# Fitting a minibinder to flavodoxin

A tryptophan in a surface loop was the landmark of this site on bacterial flavodoxin, a small electron-transfer protein. Around it lay threonines, glycine-containing loops, a tyrosine and many acidic side chains.

Target sequence: MKRVLVIYGSTTGNTEFVAHRIGEIMANEGVAVELRDVVNAQISDLFSEYELIILGCSTWGEEDIGFQEDFESFYYGLSEVDFTGKPFALFGCGDSGYKHFCGAVDELEDRLQQQGAEFVGAALKIDGEPEEALEQIDQWSSEIAAGL

Starting binder, 94 residues: MTPEEILEEGLEAFEVDEDLDAEQTYRAIGDRRRLSVKDGDRQIVVRVRLDEDGEIEEARVYYFDRRDRPARVLRYRRDDGRLRREEEREYYGR

Modelled complex:
């Protein structure tokens, strides 16, 4: 059975909702999914026996791109880590009315790519209430699961 | 201070109208508790971290005037047996 770890940082609950829905859909397709709030995650978890790491974070700040507060510490902990050949997928919730829609996801993708990571599909970027985007979340989740 | 008293202080500091007709949610994750009051796109979130005796050691109050990006945050930490506000941060203008 393929194993996937989903790590997310959430304050409003939106990113948490998306993470749980991804896990539910992928589990229905036979994937063993573990969900972990980033406050309970360590960098070493990324090197456990998972076929895929999924990371989710909302964007904070306006002029400068910032990360959801709990995820920020995890993000800076990625420094100097070699992710050569390691597969990731990314998601985030946001509001397209802001200057940098899901900019934290883009920044995270750039950092991981510079450190050798590989990406399974495009990032899932949700505009507005995630409860209104179930079809988008489900389709993305199924596509990710099918590629394992 | 209780999470509700911290919420009231946040409402006053953020100048939020007391007419906020809100879904209120509660969640517990380990030693953390989250109380959220949501009205449309606006949301106030109180997060607390508890010590081993169940007392609040840290608290944060977030005001979101649009989804998923805070406008303002108040931070509290226990010092000399009381919660004291130690920081207020603005992320962007209103």
């Amino acid at each position: 059975m393929k194993r996937v770890l989903v790590i997310y940082g959430s304050t409003t609950g939106n990113t948490e909702f998306v993470a749980h829905r991804i896990g539910e859909i992928m589990a229905n397709e036979g994937v063993a999914v573990e969900l972990r709030d980033v406050v309970n995650a360590q960098i070493s978890d990324l090197f456990s026996e998972y076929e895929l790491i999924i990371l989710g974070c909302s964007t904070w700040g306006e002029e400068d791109i910032g990360f959801q507060e709990d995820f920020e510490s995890f993000y800076y902990g990625l420094s100097e880590v070699d992710f050569t050949g390691k597969p990731f997928a990314l998601f985030g919730c946001g509001d397209s009315g802001y200057k940098h829609f899901c900019g934290a996801v883009d920044e995270l993708e750039d950092r991981l790519q510079q450190q050798g990571a590989e990406f399974v599909g495009a990032a899932l970027k949700i505009d507005g209430e995630p409860e209104e985007a179930l079809e988008q979340i489900d389709q993305w989740s199924s596509e990710i699961a099918a590629g394992l | 201070m209780t999470p509700e008293e911290i919420l009231e202080e946040g409402l006053e500091a953020f100048e939020v109208d007391e007419d906020l007709d809100a879904e209120q949610t509660y969640r517990a994750i380990g030693d953390r508790r989250r109380l959220s009051v949501k009205d449309g796109d606006r949301q106030i979130v109180v997060r607390v971290r508890l010590d081993e005796d169940g007392e609040i050691e840290e608290a944060r109050v977030y005001y979101f005037d649009r989804r998923d990006r805070p406008a303002r945050v108040l931070r509290y930490r226990r010092d000399d047996g009381r919660l004291r506000r130690e920081e207020e941060r603005e992320y962007y203008g209103r």

The binder laid its strands across target T11 and T12 and extended a loop, residues 66–70, alongside the tryptophan, W60. Each candidate was made from the best design so far, called the baseline, and compared with it. All structures and binding effects here were computed, not measured.

## 1. R67I

Binder loop residue R67 rested against target G128 and E129. With isoleucine there, the candidate came out ahead in the prediction and became the baseline.

I67 kept the same partners, while binder R69 gained a hydrogen bond to the backbone of target K99 and stopped packing against G61. The arginine had formed no salt bridge with E129, so a compact side chain may have supplied the same packing with less flexibility.

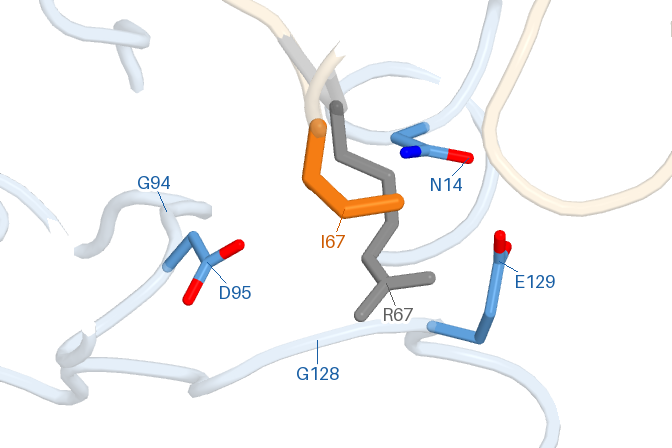
R67I beside target N14, G94, D95, G128 and E129, with the old side chain gray, the new one orange and target residues blue. Dashes in these pictures mark polar contacts in a single prediction; the text counts only contacts that most of the models share.

## 2. R66Q/I67L

In the same binder loop, R66 leaned on target Y98, and I67 on G128 and E129. The pair of mutations gave a poorer predicted binder and was dropped.

Both replacements kept those partners, but binder I29 lost touch with target D37, and binder D68 with target S58. The changed charge or branching may have shifted how the binder sat.

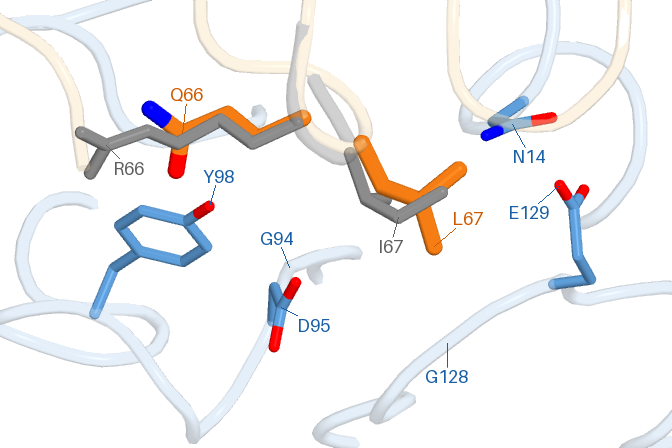
R66Q/I67L with target N14, G94, D95, Y98, G128 and E129.

## 3. Y62R/D68H

Binder Y62, on strand 4, touched target T11 and W60 and hydrogen-bonded to E69. Binder D68 hydrogen-bonded to target T12 and N14, touched S58, and bonded through its backbone to W60. This candidate scored far below the baseline.

No reliable binding arrangement emerged. Replacing an aromatic packing surface and a small hydrogen-bond acceptor probably undermined the center of the interface, though the two effects could not be separated.

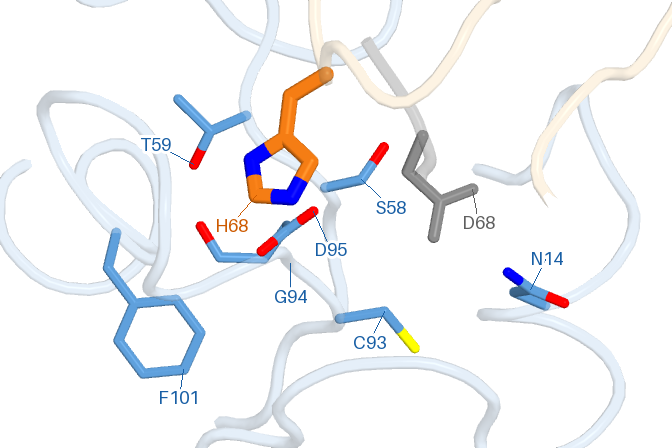
D68H laid onto the earlier design's pose, near target N14, S58, T59, C93 and G94.

## 4. P70R

Binder P70 sat against target W60 at the end of the loop. Arginine was predicted to be severely damaging, and the binder could no longer be placed with confidence.

Proline restricts the backbone and offers a nonpolar ring that fits well against tryptophan. A flexible, charged replacement probably gave up both benefits.

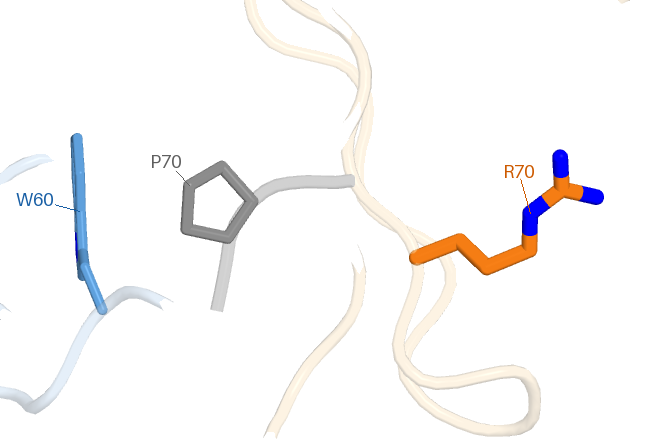
P70R overlaid on the earlier design's pose, beside target W60.

## 5. I29T/I67D

Binder I29, on strand 1, contacted target D37, while binder I67 lay against target G128 and E129. The modelled interface deteriorated sharply, leaving the binding geometry uncertain.

Aspartate could have been repelled by E129, and threonine offered less nonpolar surface than isoleucine. Either or both could have been responsible.

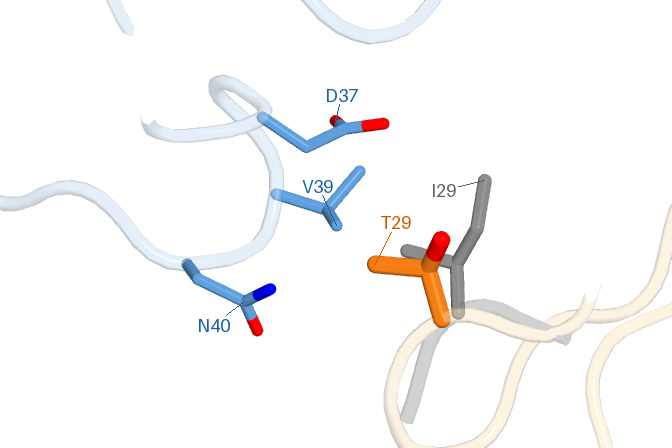
I29T near target D37, V39 and N40.

## 6. Q43E/F64Q

On binder strand 3, Q43 touched target T12 and hydrogen-bonded to its backbone. On the next strand, F64 covered target T11 and T12. The candidate came out far behind in the prediction.

With no dependable model of the complex, the reason could only be inferred. Glutamate lacks glutamine's hydrogen-bond donor and adds negative charge against an acidic target, while F64Q removed a broad packing surface.

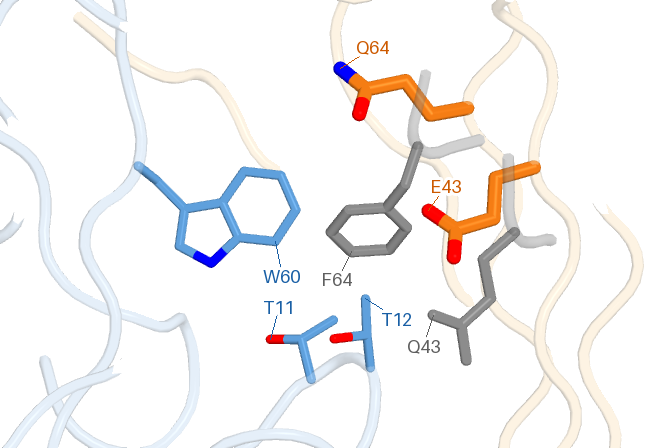
Q43E/F64Q with target T11, T12 and W60.

## 7. R32K/Q43W

Binder R32, on strand 2, touched target V39 and formed a salt bridge with D70, and binder Q43 bonded to the backbone of target T12. Mutating both was predicted to be damaging.

K32 retained the salt bridge but not the V39 contact, and W43 touched T12 without the hydrogen bond. Those losses apparently outweighed a new bond from binder R34 to the backbone of target T11.

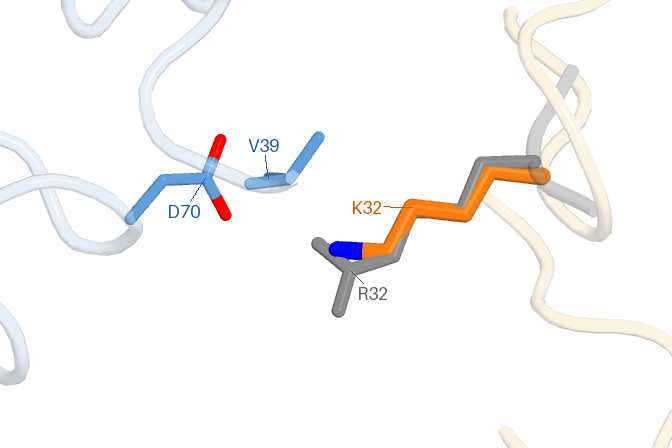
R32K beside target V39 and D70.

## 8. V45Y/R66W

Binder V45, on strand 3, met target T11, and binder R66 met target Y98. With large aromatics at both positions, the candidate was a much poorer predicted binder.

Its placement on the target was unresolved. Tyrosine may have been too large for the valine's space, or tryptophan may have crowded the loop while removing a useful positive charge.

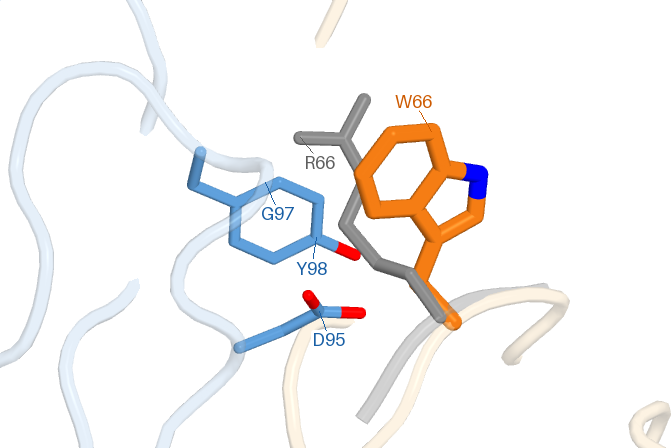
R66W near target D95, G97 and Y98.

## 9. Q43T/R47K

Both mutations fell on binder strand 3, where Q43 bonded to target T12 and R47 formed salt bridges with target E69 and D70. The candidate scored below the baseline, which still carried only R67I.

K47 preserved the salt bridges, whereas T43 touched T12 without bonding to its backbone. The same bond had vanished with W43, suggesting that it mattered, although position 43 was never mutated alone.

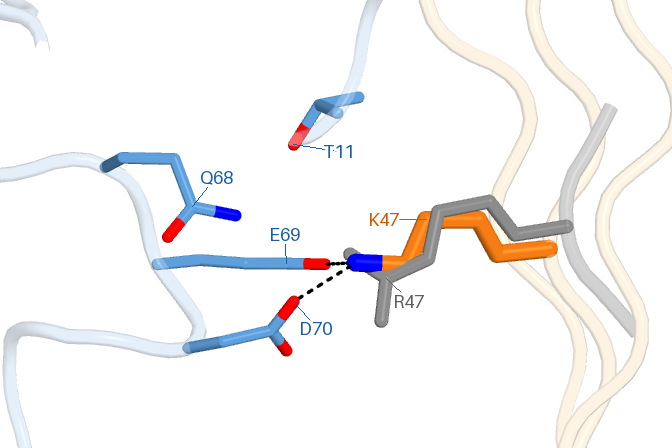
R47K with target T11, Q68, E69 and D70.

## 10. R47E/R69Q

Binder R47 paired with target E69 and D70, while binder R69 hydrogen-bonded to the backbone of target G61, K99 and H100. The modelled interface improved, and both mutations joined the baseline.

Q69 kept the G61 bond and nestled against target G61 and Y98. Binder F64 gained contact with target W60, the backbone of binder I67 bonded to target Y98, and binder R34 switched its salt bridge from target E16 to D70. E47 sat near the like-charged D70, so better seating of the loop may have outweighed a local cost. Neither mutation was isolated.

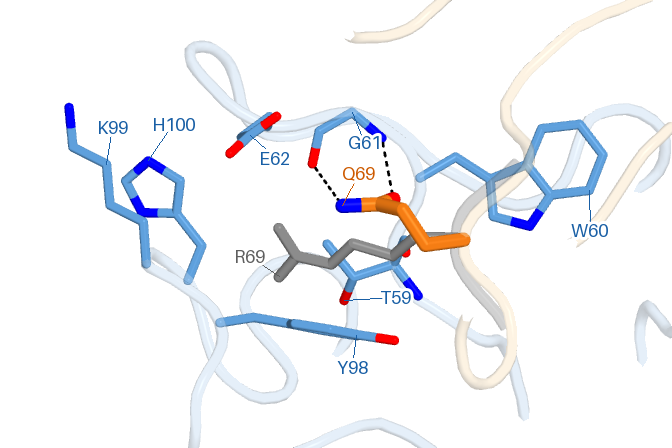
R69Q among target T59, W60, G61, E62, Y98, K99 and H100.

## 11. G30S/D68W

Binder loop residue G30 grazed target N40, and binder D68 held its hydrogen bonds to target T12 and N14. This candidate came out behind in the prediction.

S30 only brushed target V39 and N40. W68 spread across target N14, S58, C93, G94, G128 and P130 and made new hydrogen bonds, but lost those to T12 and N14. The salt bridge from binder K38 to target E129 also went, as did the bond from binder I67 to target Y98. Broader contact apparently did not replace specific polar interactions.

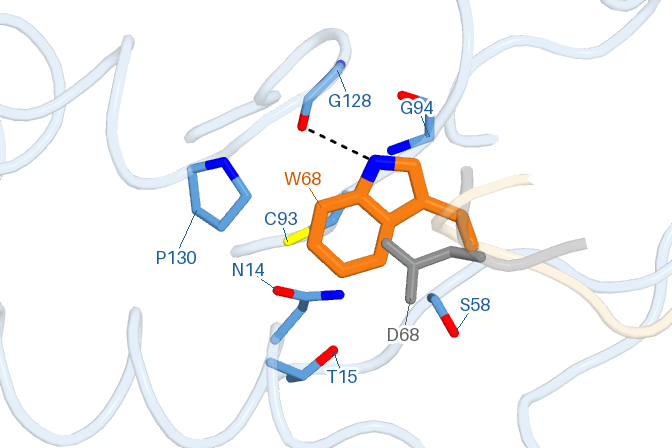
D68W amid target N14, T15, S58, C93, G94, G128 and P130.

## 12. D68S

Binder D68, the partner of target T12 and N14, was next mutated alone. Serine made a poorer predicted binder and was not kept.

S68 retained the backbone bond to target W60 and found the backbone of G94, but the T12 and N14 bonds disappeared. Binder I67 again lost its bond to target Y98. Small and large replacements thus shared the same losses, pointing to a particular role for the carboxylate.

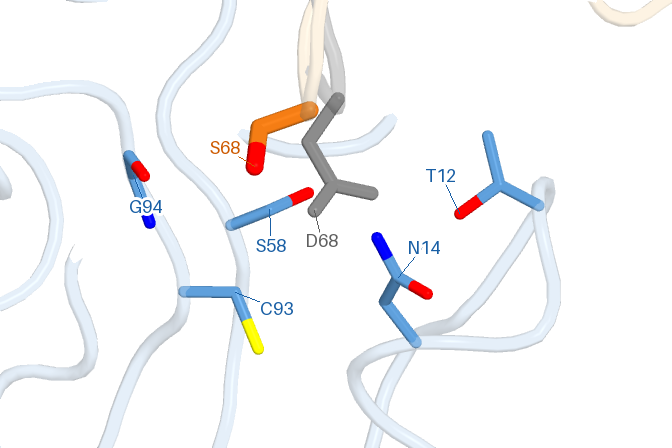
D68S with target T12, N14, S58, C93 and G94.

## 13. R49D/E88P

Neither binder R49, on strand 3, nor E88, in a loop, had a persistent contact with the target. The mutations were predicted to be advantageous together and were carried forward.

The new residues made no lasting contact either. Binder R32 left target V39, and binder R34 and R60 lost salt bridges to target D70 and E69, respectively. The contacts did not explain the gain; an effect on the binder's own shape, such as loop stiffening by proline, was one possibility.

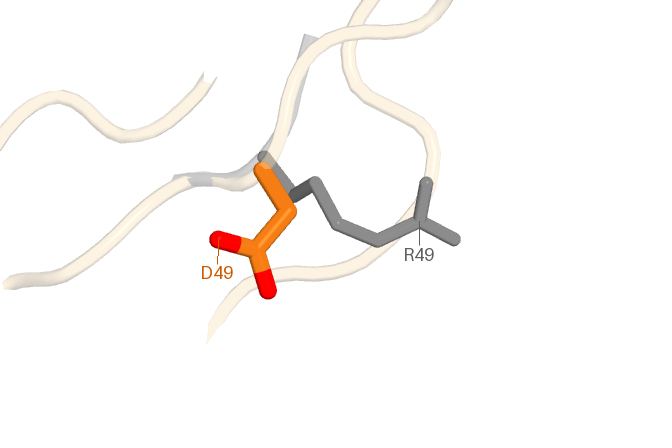
R49D, with no target residue close enough to be drawn.

## 14. R27V/I29V

On binder strand 1, R27 formed a salt bridge with target E16, and I29 rested on target D37 and V39. The valines were predicted to be tolerated, with no clear change, and the baseline stayed.

V29 kept both partners, while V27 hardly reached E16. That salt bridge therefore seemed dispensable.

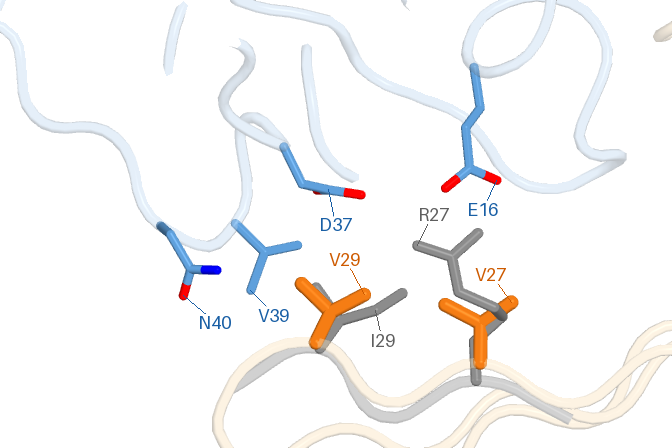
R27V/I29V beside target E16, D37, V39 and N40.

## 15. E47I

Binder E47 sat close to the negative charge of target D70. Isoleucine scored about level with the baseline and was not adopted.

I47 made only glancing contact with target T11 and E69. Binder R34 and R60 regained salt bridges to target E16 and E69, respectively, while binder R75 lost its own to E69 and binder Y62 shifted its packing from target T11 to E69. These exchanges may have cancelled out.

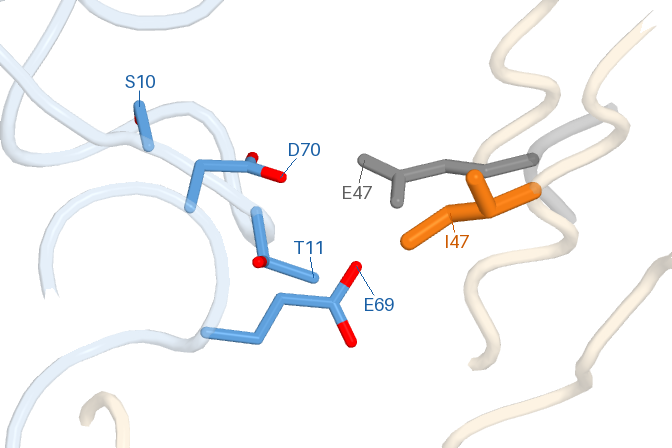
E47I near target S10, T11, E69 and D70.

## 16. R32Y/Q69S

Binder R32 formed a salt bridge with target D70, and binder Q69 lay against target G61 and Y98. The modelled interface deteriorated greatly.

Y32 found no steady partner. S69 still bonded to the G61 backbone, touched Y98 and added a backbone bond to it, but no longer packed against G61. Binder F64 also came away from target W60. The missing salt bridge, looser packing or both could have caused the decline.

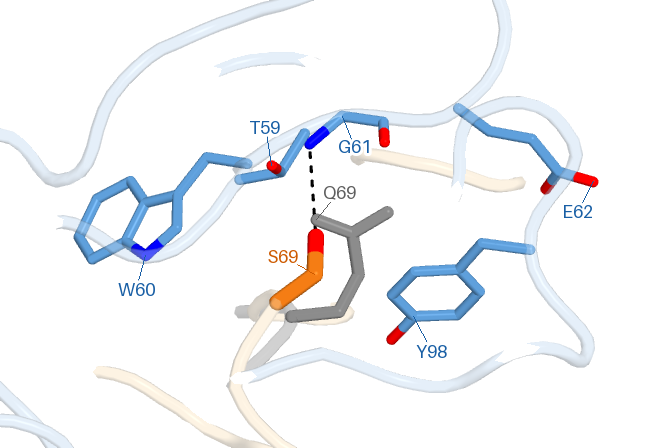
Q69S with target T59, W60, G61, E62 and Y98.

## 17. I29T/I67M

Binder I29 contacted target D37 and V39, while binder I67 touched target G128 and E129 and bonded through its backbone to Y98. The candidate fell far behind in the prediction.

T29 merely skimmed target N40, and M67 kept the packing but lost the Y98 bond. Both candidates containing I29T fared very poorly, whereas I29V was tolerated, suggesting a need for nonpolar contact there. Both also replaced I67, however, so the cause remained ambiguous.

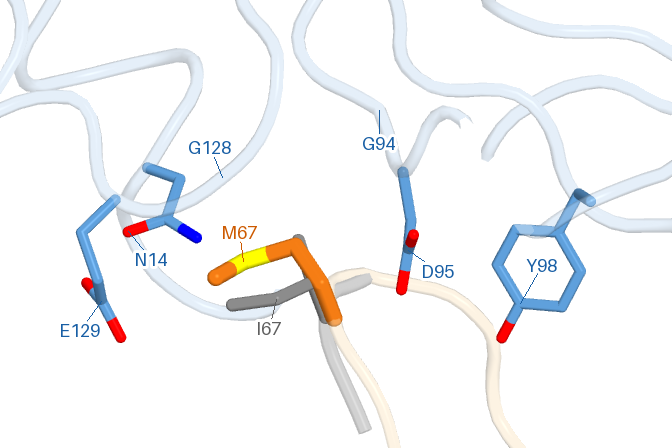
I67M beside target N14, G94, D95, Y98, G128 and E129.

## What the predictions favored

The best design was candidate 13, carrying R47E/R49D/R67I/R69Q/E88P. It was a far better predicted binder than the start, with a confidently modelled interface.

Final sequence: MTPEEILEEGLEAFEVDEDLDAEQTYRAIGDRRRLSVKDGDRQIVVEVDLDEDGEIEEARVYYFDRIDQPARVLRYRRDDGRLRREEPREYYGR

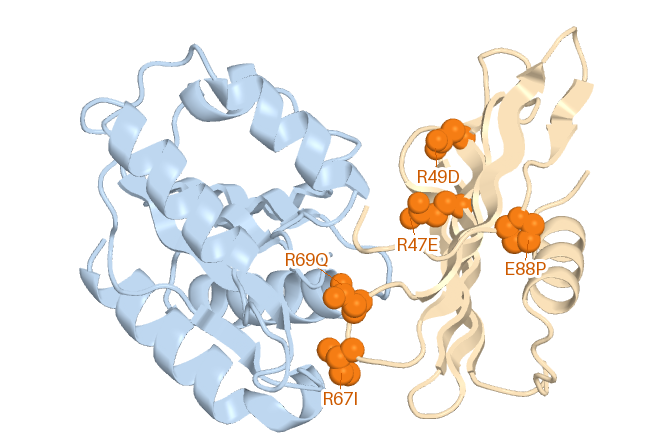
The final complex, with the target pale blue, the binder pale orange and side chains that differ from the start as orange spheres.

The predictions favored a closely fitted binder loop beside target W60. Single mutations gave the clearest evidence: isoleucine at 67 against target G128 and E129, aspartate at 68 bonding to target T12 and N14, and proline at 70 against W60.

Paired mutations gave more tentative support to the other binder positions. These were glutamine at 69 against target G61 and Y98, aromatics at 62 and 64 over T11 and W60, a small nonpolar residue at 45, and glutamine at 43 for the T12 backbone. Farther out, they favored an aliphatic residue at binder position 29 and arginines at 32 and 66. Positions 27 and 47 were more forgiving, so this acidic target did not reward every available salt bridge.

The changes to avoid, on these predictions, were trading specific hydrogen bonds for bulk, replacing the ring-bearing side chains around target W60 with flexible polar ones, and making binder positions 29 and 67 polar together.